A methionine on a helix of the target, a ROS/MUCR transcriptional regulator from Paracoccaceae, lies among alanines and meets phenylalanines from both chains of the starting antibody Fv. All structures and binding effects described here are computed, not measured.

Target sequence: MTKQDLIEAIEQFSRRSGIAPATVTGRAVANSRLYQRMKAGGSCTMDVAARVMAFIAANSPPATSANNTEHPHENAS

Starting Fv: VH: EVQLVQSGAEVKKPGESLKISCKGSGYSLTNSFIGWVRQMPGKGLEWMGIIIISESVTRYSPSFQGQVTISADKSISTAYLQWSSLKASDTAMYYCARLGFSGTSLSFDIWGQGTMVTVSS VL: DIQMTQSPSTLSASVGDRVTITCRASQSIDSYLAWYQQRPGKAPKLLIYKASNLQSGVPSRFSGSGSGTEFTLTISSLQPDDFATYYCQHGFFLGILFTFGQGTKVEIK

In silico complex, binder last:
Amino acid sequence: MTKQDLIEAIEQFSRRSGIAPATVTGRAVANSRLYQRMKAGGSCTMDVAARVMAFIAANSPPATSANNTEHPHENAS
Amino acid sequence: EVQLVQSGAEVKKPGESLKISCKGSGYSLTNSFIGWVRQMPGKGLEWMGIIIISESVTRYSPSFQGQVTISADKSISTAYLQWSSLKASDTAMYYCARLGFSGTSLSFDIWGQGTMVTVSS
Amino acid sequence: DIQMTQSPSTLSASVGDRVTITCRASQSIDSYLAWYQQRPGKAPKLLIYKASNLQSGVPSRFSGSGSGTEFTLTISSLQPDDFATYYCQHGFFLGILFTFGQGTKVEIK
């Protein structure tokens, strides 16, 4: 898994859940600045990456959840 | 070399319990997502469920929810698939496989050799 | 649930032939599709991930294309080792969803 794969996973989870990327990394690894630092060229350890991915998996609703989530469609923003 | 090594073939009778294993070799499964896939004789591949070993979080295919138990022991880099009461229809090849990521796209990039389970009277 | 349908179910071909296998999804899956090869008596092997990316160690005669609902695996010049069954698979991390197609068996003509 690359840094870019981790960034993409955070961004897609954020769009589906409505949880801001800073909040995702803040809850997952107690580092709310991690996402922005990675976007700016920074890195993280494999352990940190694995913990962020595990948080995202644990907090993703099943794919069979209602498609009318808190954001019924992206164009409504 | 990264490998998944599964336990040996099993011949069982209906009603018996069974626990088969999938052990990582050449790396620790601690940070891995491990999936289980069934292949009935002459049939295709069916996803059964996955485990996120570091978090002990499982997700099951709807077809297998309540039918099997997926677990792991991260201290020995091993994932398990378990039945409490086997049926003849459980006769199949069972694969474990490691999940690879490309963003949010998932695929199975490393596969175990398979465990044949035969359930017959 | 998303259903994946492959065509054809069985295909007869000769060494050197161009082989095309199609996979259709019951709803859009963007590019979240993988292709696997399974030789008789062997575990599946990943060929293509995210619709078009060649897995490390896979020969360049394999290629994948498509997005949305229709996807294609192409073998540009069939080799003896390519007689096998091929599966497409949708896999999506958010929500942990996986679905396999029913498979396409490529047999020697």
């Amino acid at each position: 898994m690359t840094k870019q794969d981790l960034i993409e996973a955070i961004e897609q989870f954020s769009r589906r859940s409505g949880i801001a990327p800073a909040t995702v990394t803040g809850r997952a690894v107690a580092n709310s600045r991690l996402y922005q630092r990675m976007k700016a060229g920074g890195s993280c350890t494999m352990d940190v990456a694995a913990r962020v991915m595990a948080f995202i998996a644990a907090n993703s609703p099943p794919a069979t959840s209602a498609n009318n989530t808190e954001h019924p469609h992206e164009n409504a923003s | 070399e990264v490998q998944l090594v599964q336990s040996g073939a099993e011949v069982k009778k209906p009603g018996e319990s069974l626990k088969i294993s999938c052990k990582g070799s050449g790396y620790s499964l601690t940070n891995s997502f491990i999936g289980w896939v069934r292949q009935m004789p002459g049939k295709g591949l069916e996803w059964m469920g996955i485990i996120i070993i570091s978090e002990s979080v499982t997700r099951y295919s709807p077809s297998f929810q309540g039918q099997v138990t997926i677990s792991a022991d991260k201290s020995i880099s091993t994932a398990y698939l378990q039945w409490s009461s086997l049926k003849a229809s459980d006769t199949a090849m069972y694969y474990c496989a490691r999940l690879g990521f490309s963003g949010t796209s998932l695929s199975f990039d490393i596969w175990g050799q398979g465990t044949m389970v035969t359930v017959s009277s | 649930d998303i259903q994946m349908t492959q065509s054809p179910s069985t295909l007869s071909a000769s060494v050197g032939d161009r082989v095309t296998i199609t996979c259709r999804a019951s709803q859009s899956i963007d590019s979240y599709l993988a292709w696997y090869q399974q030789r008789p008596g062997k575990a599946p092997k990943l060929l293509i991930y995210k619709a078009s990316n060649l897995q490390s160690g896979v020969p360049s005669r394999f290629s994948g294309s498509g997005s949305g609902t229709e996807f294609t695996l192409t073998i540009s010049s069939l080799q003896p080792d390519d007689f096998a069954t091929y599966y497409c698979q949708h896999g999506f991390f958010l929500g942990i969803l996986f679905t396999f197609g029913q498979g396409t068996k490529v047999e020697i003509k």

Numbering is sequential along each chain. H: and L: mark the binder's heavy and light chains, and unprefixed residues belong to the target. Each variant is built on and compared with the reference, the best design so far.

L:L94Y replaces a CDR-L3 leucine that rests against Gln12, Phe13 and Arg16. In this variant, the predicted interaction with the target is weakened. The tyrosine keeps those neighbours, reaches Ile56 and Ser60, and hydrogen-bonds to the backbone of Ala9 and Phe13, but the binder shifts. Accommodating the ring may cost more than these contacts return.

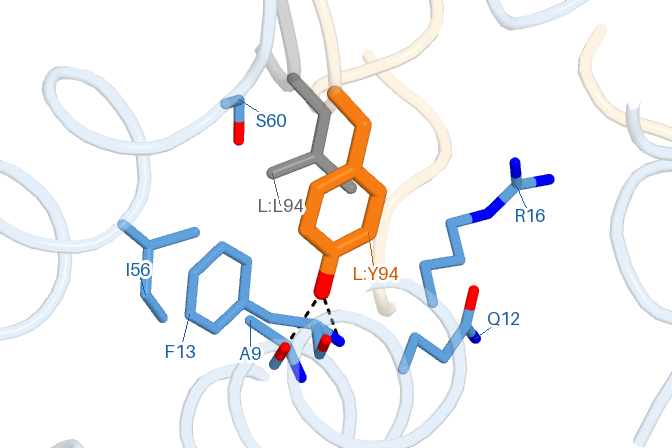
L:L94Y beside Gln12, Phe13 and Arg16, with the old side chain gray, the new one orange and target residues blue. Here and below, any dashes link polar atoms that lie close in one sampled model; the description keeps to bonds found in a majority of the models.

L:L94I changes the branching of the same leucine. If it is introduced, binding is predicted to improve, and this variant becomes the reference. Isoleucine keeps the same partners while the binder resettles, bringing H:Val57 onto Ala58 and H:Thr104 against Glu8, with a backbone hydrogen bond. The benefit may come from this repositioning.

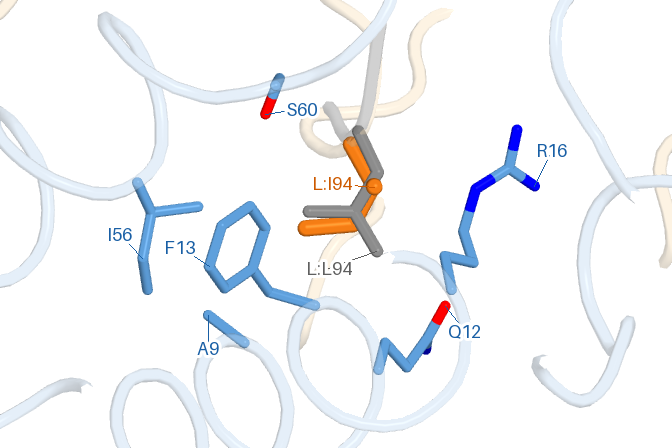
L:L94I with Gln12, Phe13 and Arg16.

H:F33V, H:S102G, L:F93Y and L:G95A are introduced together. H:Phe33 lies on Met53, and L:Phe93 covers Ala9, Met53, Ile56 and Ala57; H:Ser102 grazes Asp5, and L:Gly95 the loop around Ser60. With these in place, the binder is predicted to underperform the reference by a wide margin. No reliable binding mode emerges. Altering both rings on Met53 is a plausible cause, though no substitution is isolated.

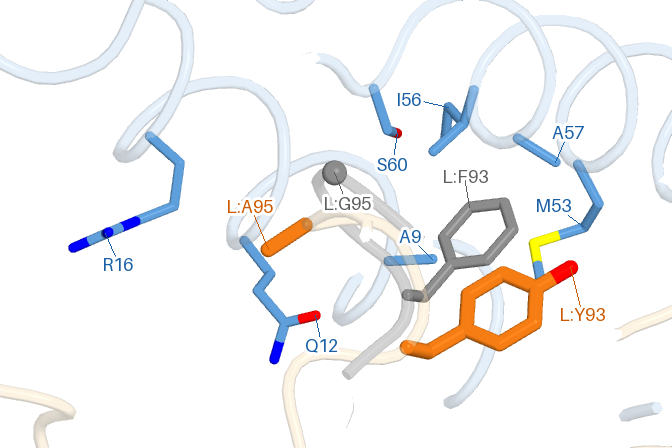
L:F93Y and L:G95A near Met53, Ile56, Ala57 and Ser60.

The next variant combines H:N31E, H:V57P, H:T104L and L:F92A. H:Asn31 hydrogen-bonds to Asp47, H:Val57 touches Ala54 and Ala58, H:Thr104 hydrogen-bonds to Glu8 and Gln12, and L:Phe92 contacts Gln12, His71 and Pro72. With these substitutions, the modelled binder appears to bind far less tightly. Its placement becomes uncertain. A carboxylate near Asp47, a constraining proline, a lost hydroxyl and a lost ring could each contribute.

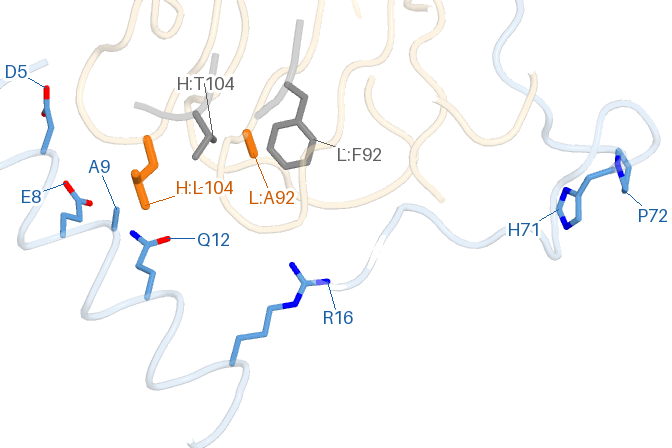
H:T104L and L:F92A near Glu8, Gln12, His71 and Pro72.

L:F93Q puts an amide in place of the ring covering Ala9, Met53, Ile56 and Ala57. The predicted interaction is greatly weakened. Glutamine finds no lasting partner, the binder moves, and H:Thr104 loses its packing and backbone bond at Glu8 and its bond to Gln12. This nonpolar patch probably needs a hydrophobic cover, which may also position the neighbouring loop.

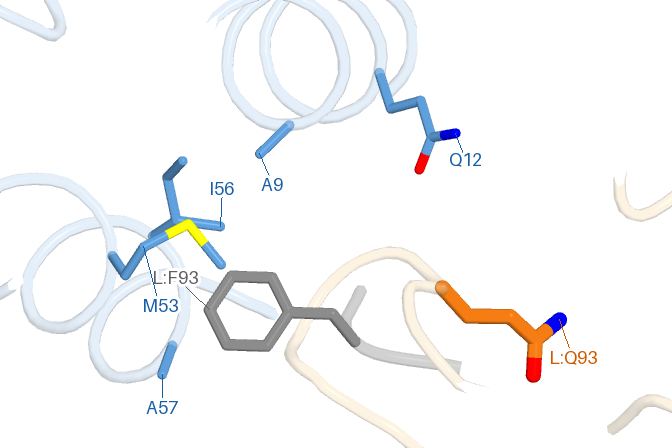
L:F93Q with Ala9, Met53, Ile56 and Ala57.

H:N31Y replaces the CDR-H1 asparagine that hydrogen-bonds to Asp47 and touches Ala50. If it is introduced, binding is expected to improve greatly, and the variant becomes the reference. Tyrosine lies across Met46, Asp47 and Ala50. Its broad ring probably buries enough surface to outweigh both the lost hydrogen bond and a new like-charge approach of H:Glu55 to Asp47.

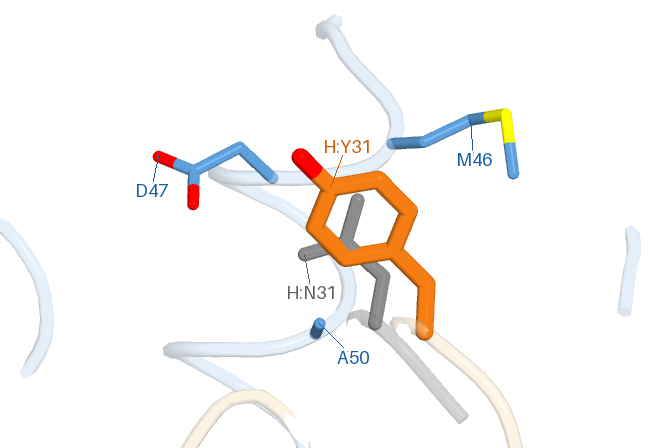
H:N31Y with Met46, Asp47 and Ala50.

H:I52S, L:D30S, L:I94L and L:G95R come as a set. H:Ile52 sits on Ala50 and Ala54, L:Asp30 has no stable contact, L:Ile94 touches Ala9, Gln12, Phe13 and Arg16, and L:Gly95 makes a backbone hydrogen bond to Ser60. The resulting binder is predicted to outbind the reference, and all four are carried forward. The serines touch only lightly, and leucine returns to Gln12, Phe13 and Arg16. L:Arg95 lies along Pro61 and Asn68, despite nearing the positive Arg16. L:Phe92 gains Pro72 and L:Ile96 gains Ser60, while H:Thr104 loses its bonds to Glu8. Wider contact with the target's C-terminal loop may explain the gain, but credit cannot be divided.

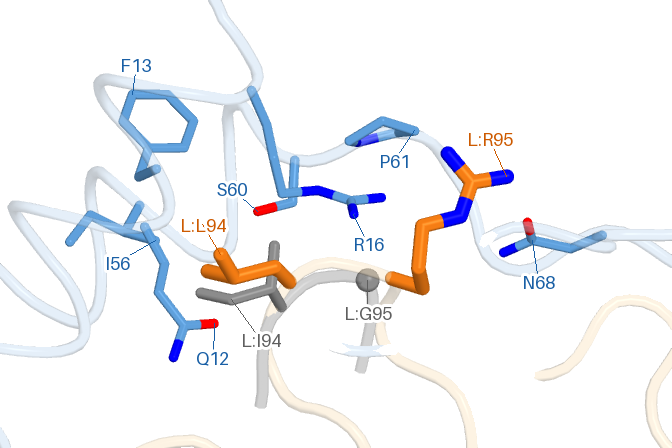
L:I94L and L:G95R near Phe13, Arg16, Pro61 and Asn68.

Another variant carries H:S54G, H:F101R, L:I29L and L:L94F. H:Phe101 contacts Met1, Asp5 and Met53, and L:Leu94 contacts Gln12, Phe13 and Arg16; H:Ser54 and L:Ile29 only brush Ala50 and Pro72, respectively. The modelled binder appears to bind much less tightly. H:Arg101 merely grazes Thr2, L:Phe94 extends toward Ser17 and Pro61, and the displaced binder pulls H:Tyr31 off Met46 and Ala50. Removing a ring from Met53 and adding bulk at L:94 are both possible causes.

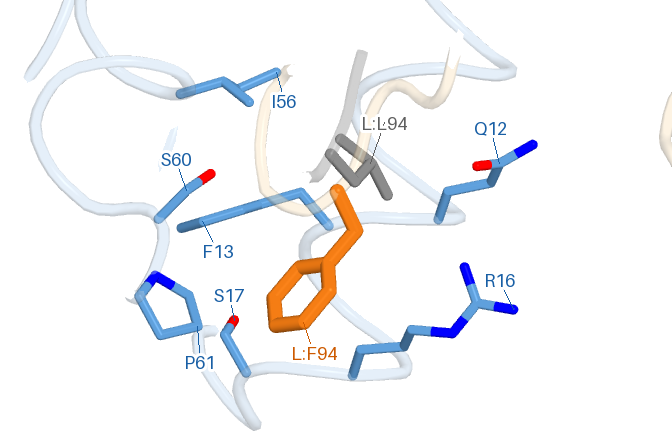
L:L94F with Phe13, Arg16, Ser17 and Pro61.

L:S28N alters a CDR-L1 serine in slight contact with His71 and Pro72. The predicted interaction is preserved, and the reference is kept. Asparagine settles against His71, a peripheral contact that seems to add little.

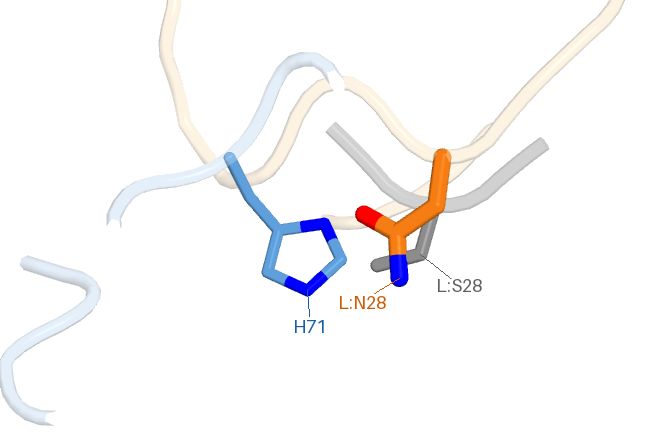
L:S28N beside His71.

H:Y31L, H:E55P, L:S28T and L:I29P are tested together. H:Tyr31 covers Met46, Asp47 and Ala50, H:Glu55 lies on Arg51 and Ala54 near Asp47, and both light-chain residues skim Pro72. If these are introduced, binding is predicted to weaken sharply. The new heavy-chain residues keep the same packing partners, but the light-chain pair loses contact, the binder shifts, and H:Phe101, L:Phe92 and L:Arg95 leave Asp5, Pro72 and Pro61, respectively. The prolines may distort their loops, or leucine may cover less than tyrosine; relieving the repulsion at Asp47 does not compensate.

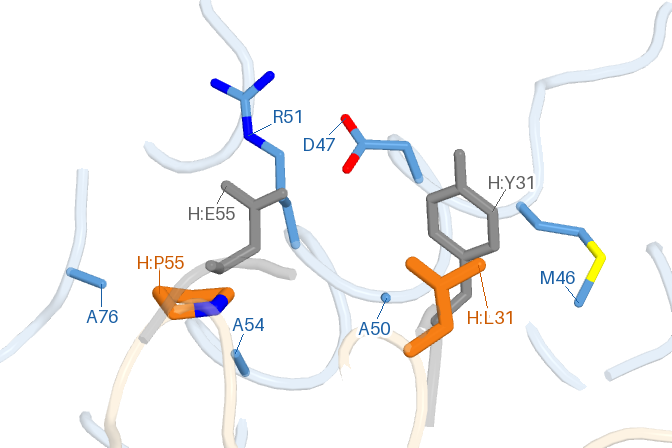
H:Y31L and H:E55P near Met46, Asp47, Ala50, Arg51 and Ala54.

L:F93G removes the side chain lying on Met53, Ile56 and Ala57. This binder is predicted to fall far short of the reference. No dependable complex is obtained, which, as with glutamine, suggests that the patch needs a large nonpolar partner.

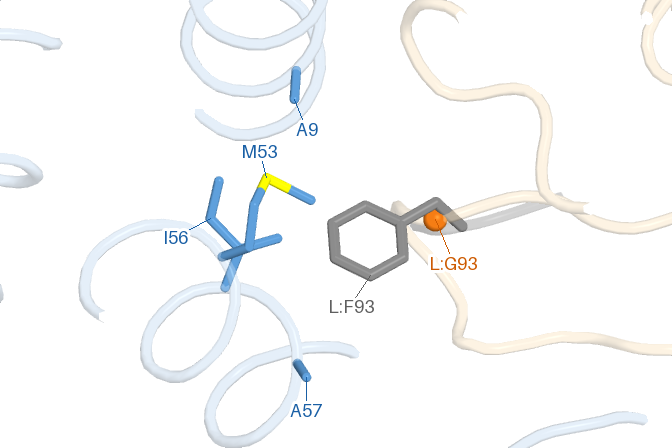
L:F93G with Met53, Ile56 and Ala57.

L:Q27H changes a glutamine that lightly touches Asn68, Thr69 and Glu70. With it, the modelled binder appears to bind about as tightly, so the reference stands. Histidine meets His71 and L:Arg95 gains Asn67, but this stretch of loop may be too mobile to reward them.

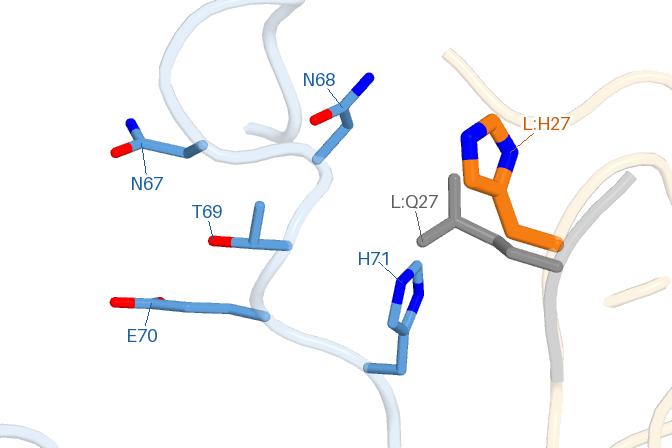
L:Q27H beside the loop from Asn67 to His71.

A further variant joins H:F101Y, L:Q27V, L:S30L and L:L94N. H:Phe101 rests on Met1, Asp5 and Met53, L:Gln27 and L:Ser30 skirt the C-terminal loop, and L:Leu94 contacts Gln12, Phe13 and Arg16. The predicted interaction is weakened. H:Tyr101 retains its partners, L:Val27 and L:Leu30 reach the stretch from His71 to His73, and L:Asn94 makes backbone hydrogen bonds with Arg16 and Ser60. However, L:Phe92 leaves Arg16 and L:Arg95 leaves Pro61. A polar amide against Phe13 may be unfavorable, although it is not tested alone.

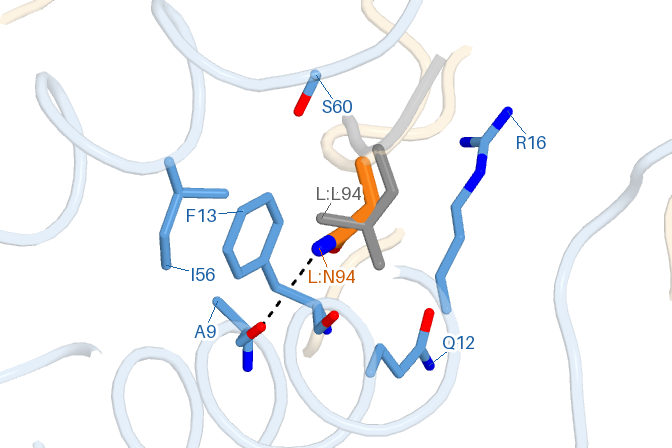
L:L94N with Gln12, Phe13, Arg16 and Ser60.

H:S102Q, H:G103A, L:Y32R and L:I96F are combined. H:Ser102 grazes Asp5, to which the H:Gly103 backbone hydrogen-bonds; L:Tyr32 touches Pro72, and L:Ile96 touches Ala57 and Ser60. If they are introduced, binding is expected to weaken greatly. H:Ala103 keeps the bond and adds Glu8, and H:Gln102 and L:Phe96 keep their neighbours, but L:Arg32 has no stable partner. The H:Phe101–Asp5, L:Phe92–Pro72 and L:Arg95–Pro61 contacts also disappear. These losses may contribute, but the contacts do not single out a cause.

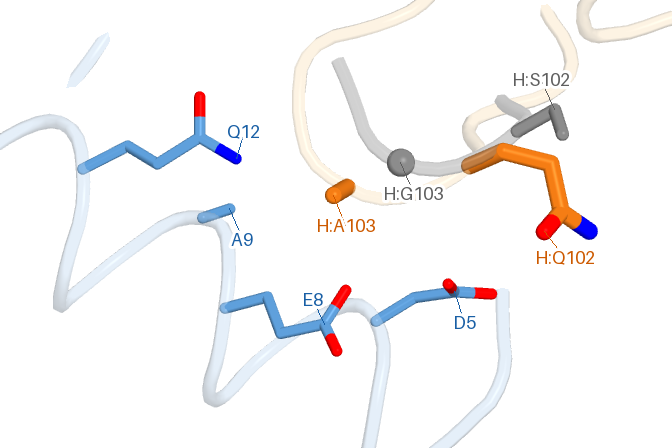
H:G103A and H:S102Q near Asp5 and Glu8.

H:T104S removes a methyl group from the CDR-H3 threonine that lies on Ala9 and Gln12 and hydrogen-bonds to the latter. This binder is predicted to underperform the reference. Serine keeps the bond but loses the packing, and light-chain contacts rearrange, with L:Phe92 leaving Arg16 and Pro72. The methyl probably helps seat the loop on the helix.

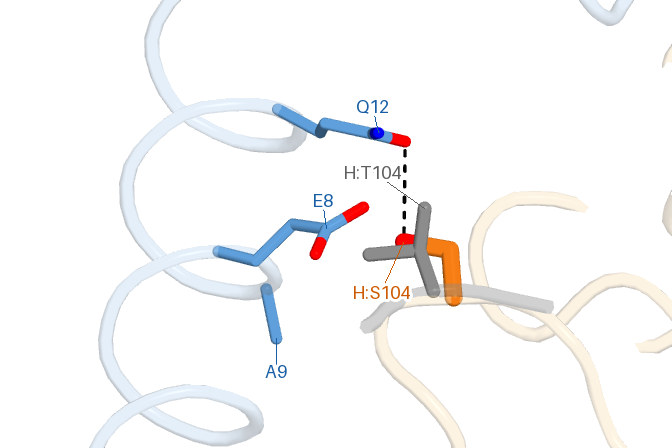
H:T104S with Glu8, Ala9 and Gln12.

H:F33R replaces the CDR-H1 ring on Met53 and Ala57. With it, the modelled binder appears to bind far less tightly. No convincing placement is found, probably because a flexible, charged side chain suits this nonpolar surface poorly.

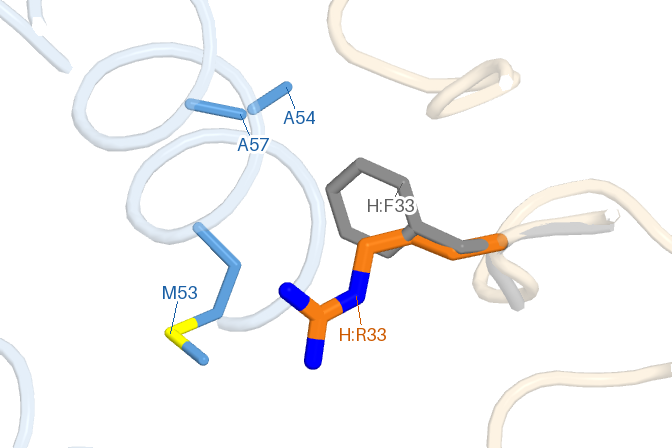
H:F33R laid onto the earlier design's pose, with Met53, Ala54 and Ala57.

The best design carries H:N31Y, H:I52S, L:D30S and L:G95R, with L:94 restored to leucine. It has a confidently modelled interface and is predicted to bind far better than the starting Fv.

Final Fv: VH: EVQLVQSGAEVKKPGESLKISCKGSGYSLTYSFIGWVRQMPGKGLEWMGIISISESVTRYSPSFQGQVTISADKSISTAYLQWSSLKASDTAMYYCARLGFSGTSLSFDIWGQGTMVTVSS VL: DIQMTQSPSTLSASVGDRVTITCRASQSISSYLAWYQQRPGKAPKLLIYKASNLQSGVPSRFSGSGSGTEFTLTISSLQPDDFATYYCQHGFFLRILFTFGQGTKVEIK

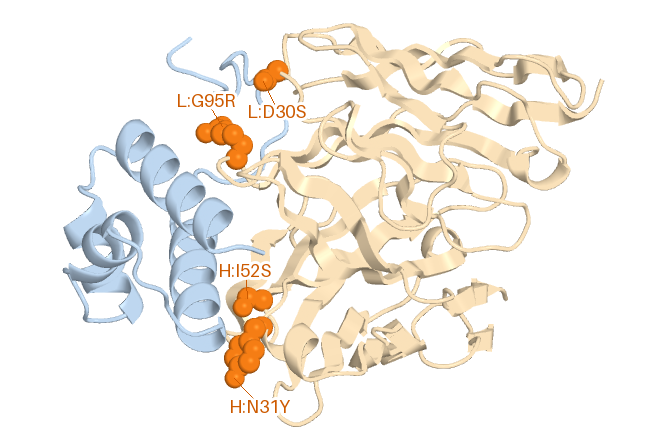
The final complex, with the target pale blue, the binder pale orange and side chains that differ from the start as orange spheres.

The predictions favor aromatic cover along the helix bearing Met53: phenylalanine at H:33 and L:93 over Met53, Ile56 and Ala57, and tyrosine at H:31 over Met46 and Ala50. H:Phe101 also contacts Met53, though it is never varied alone. On the other helix, they favor isoleucine or leucine at L:94 against Phe13, and threonine at H:104 for both its methyl and its hydrogen bond to Gln12. Arginine at L:95 is supported only as part of a set, while single changes at L:27 and L:28 make little difference. The predictions argue against charge at H:33, a polar or absent side chain at L:93, a bulky ring at L:94, and combining peripheral changes with ones that disturb this nonpolar core.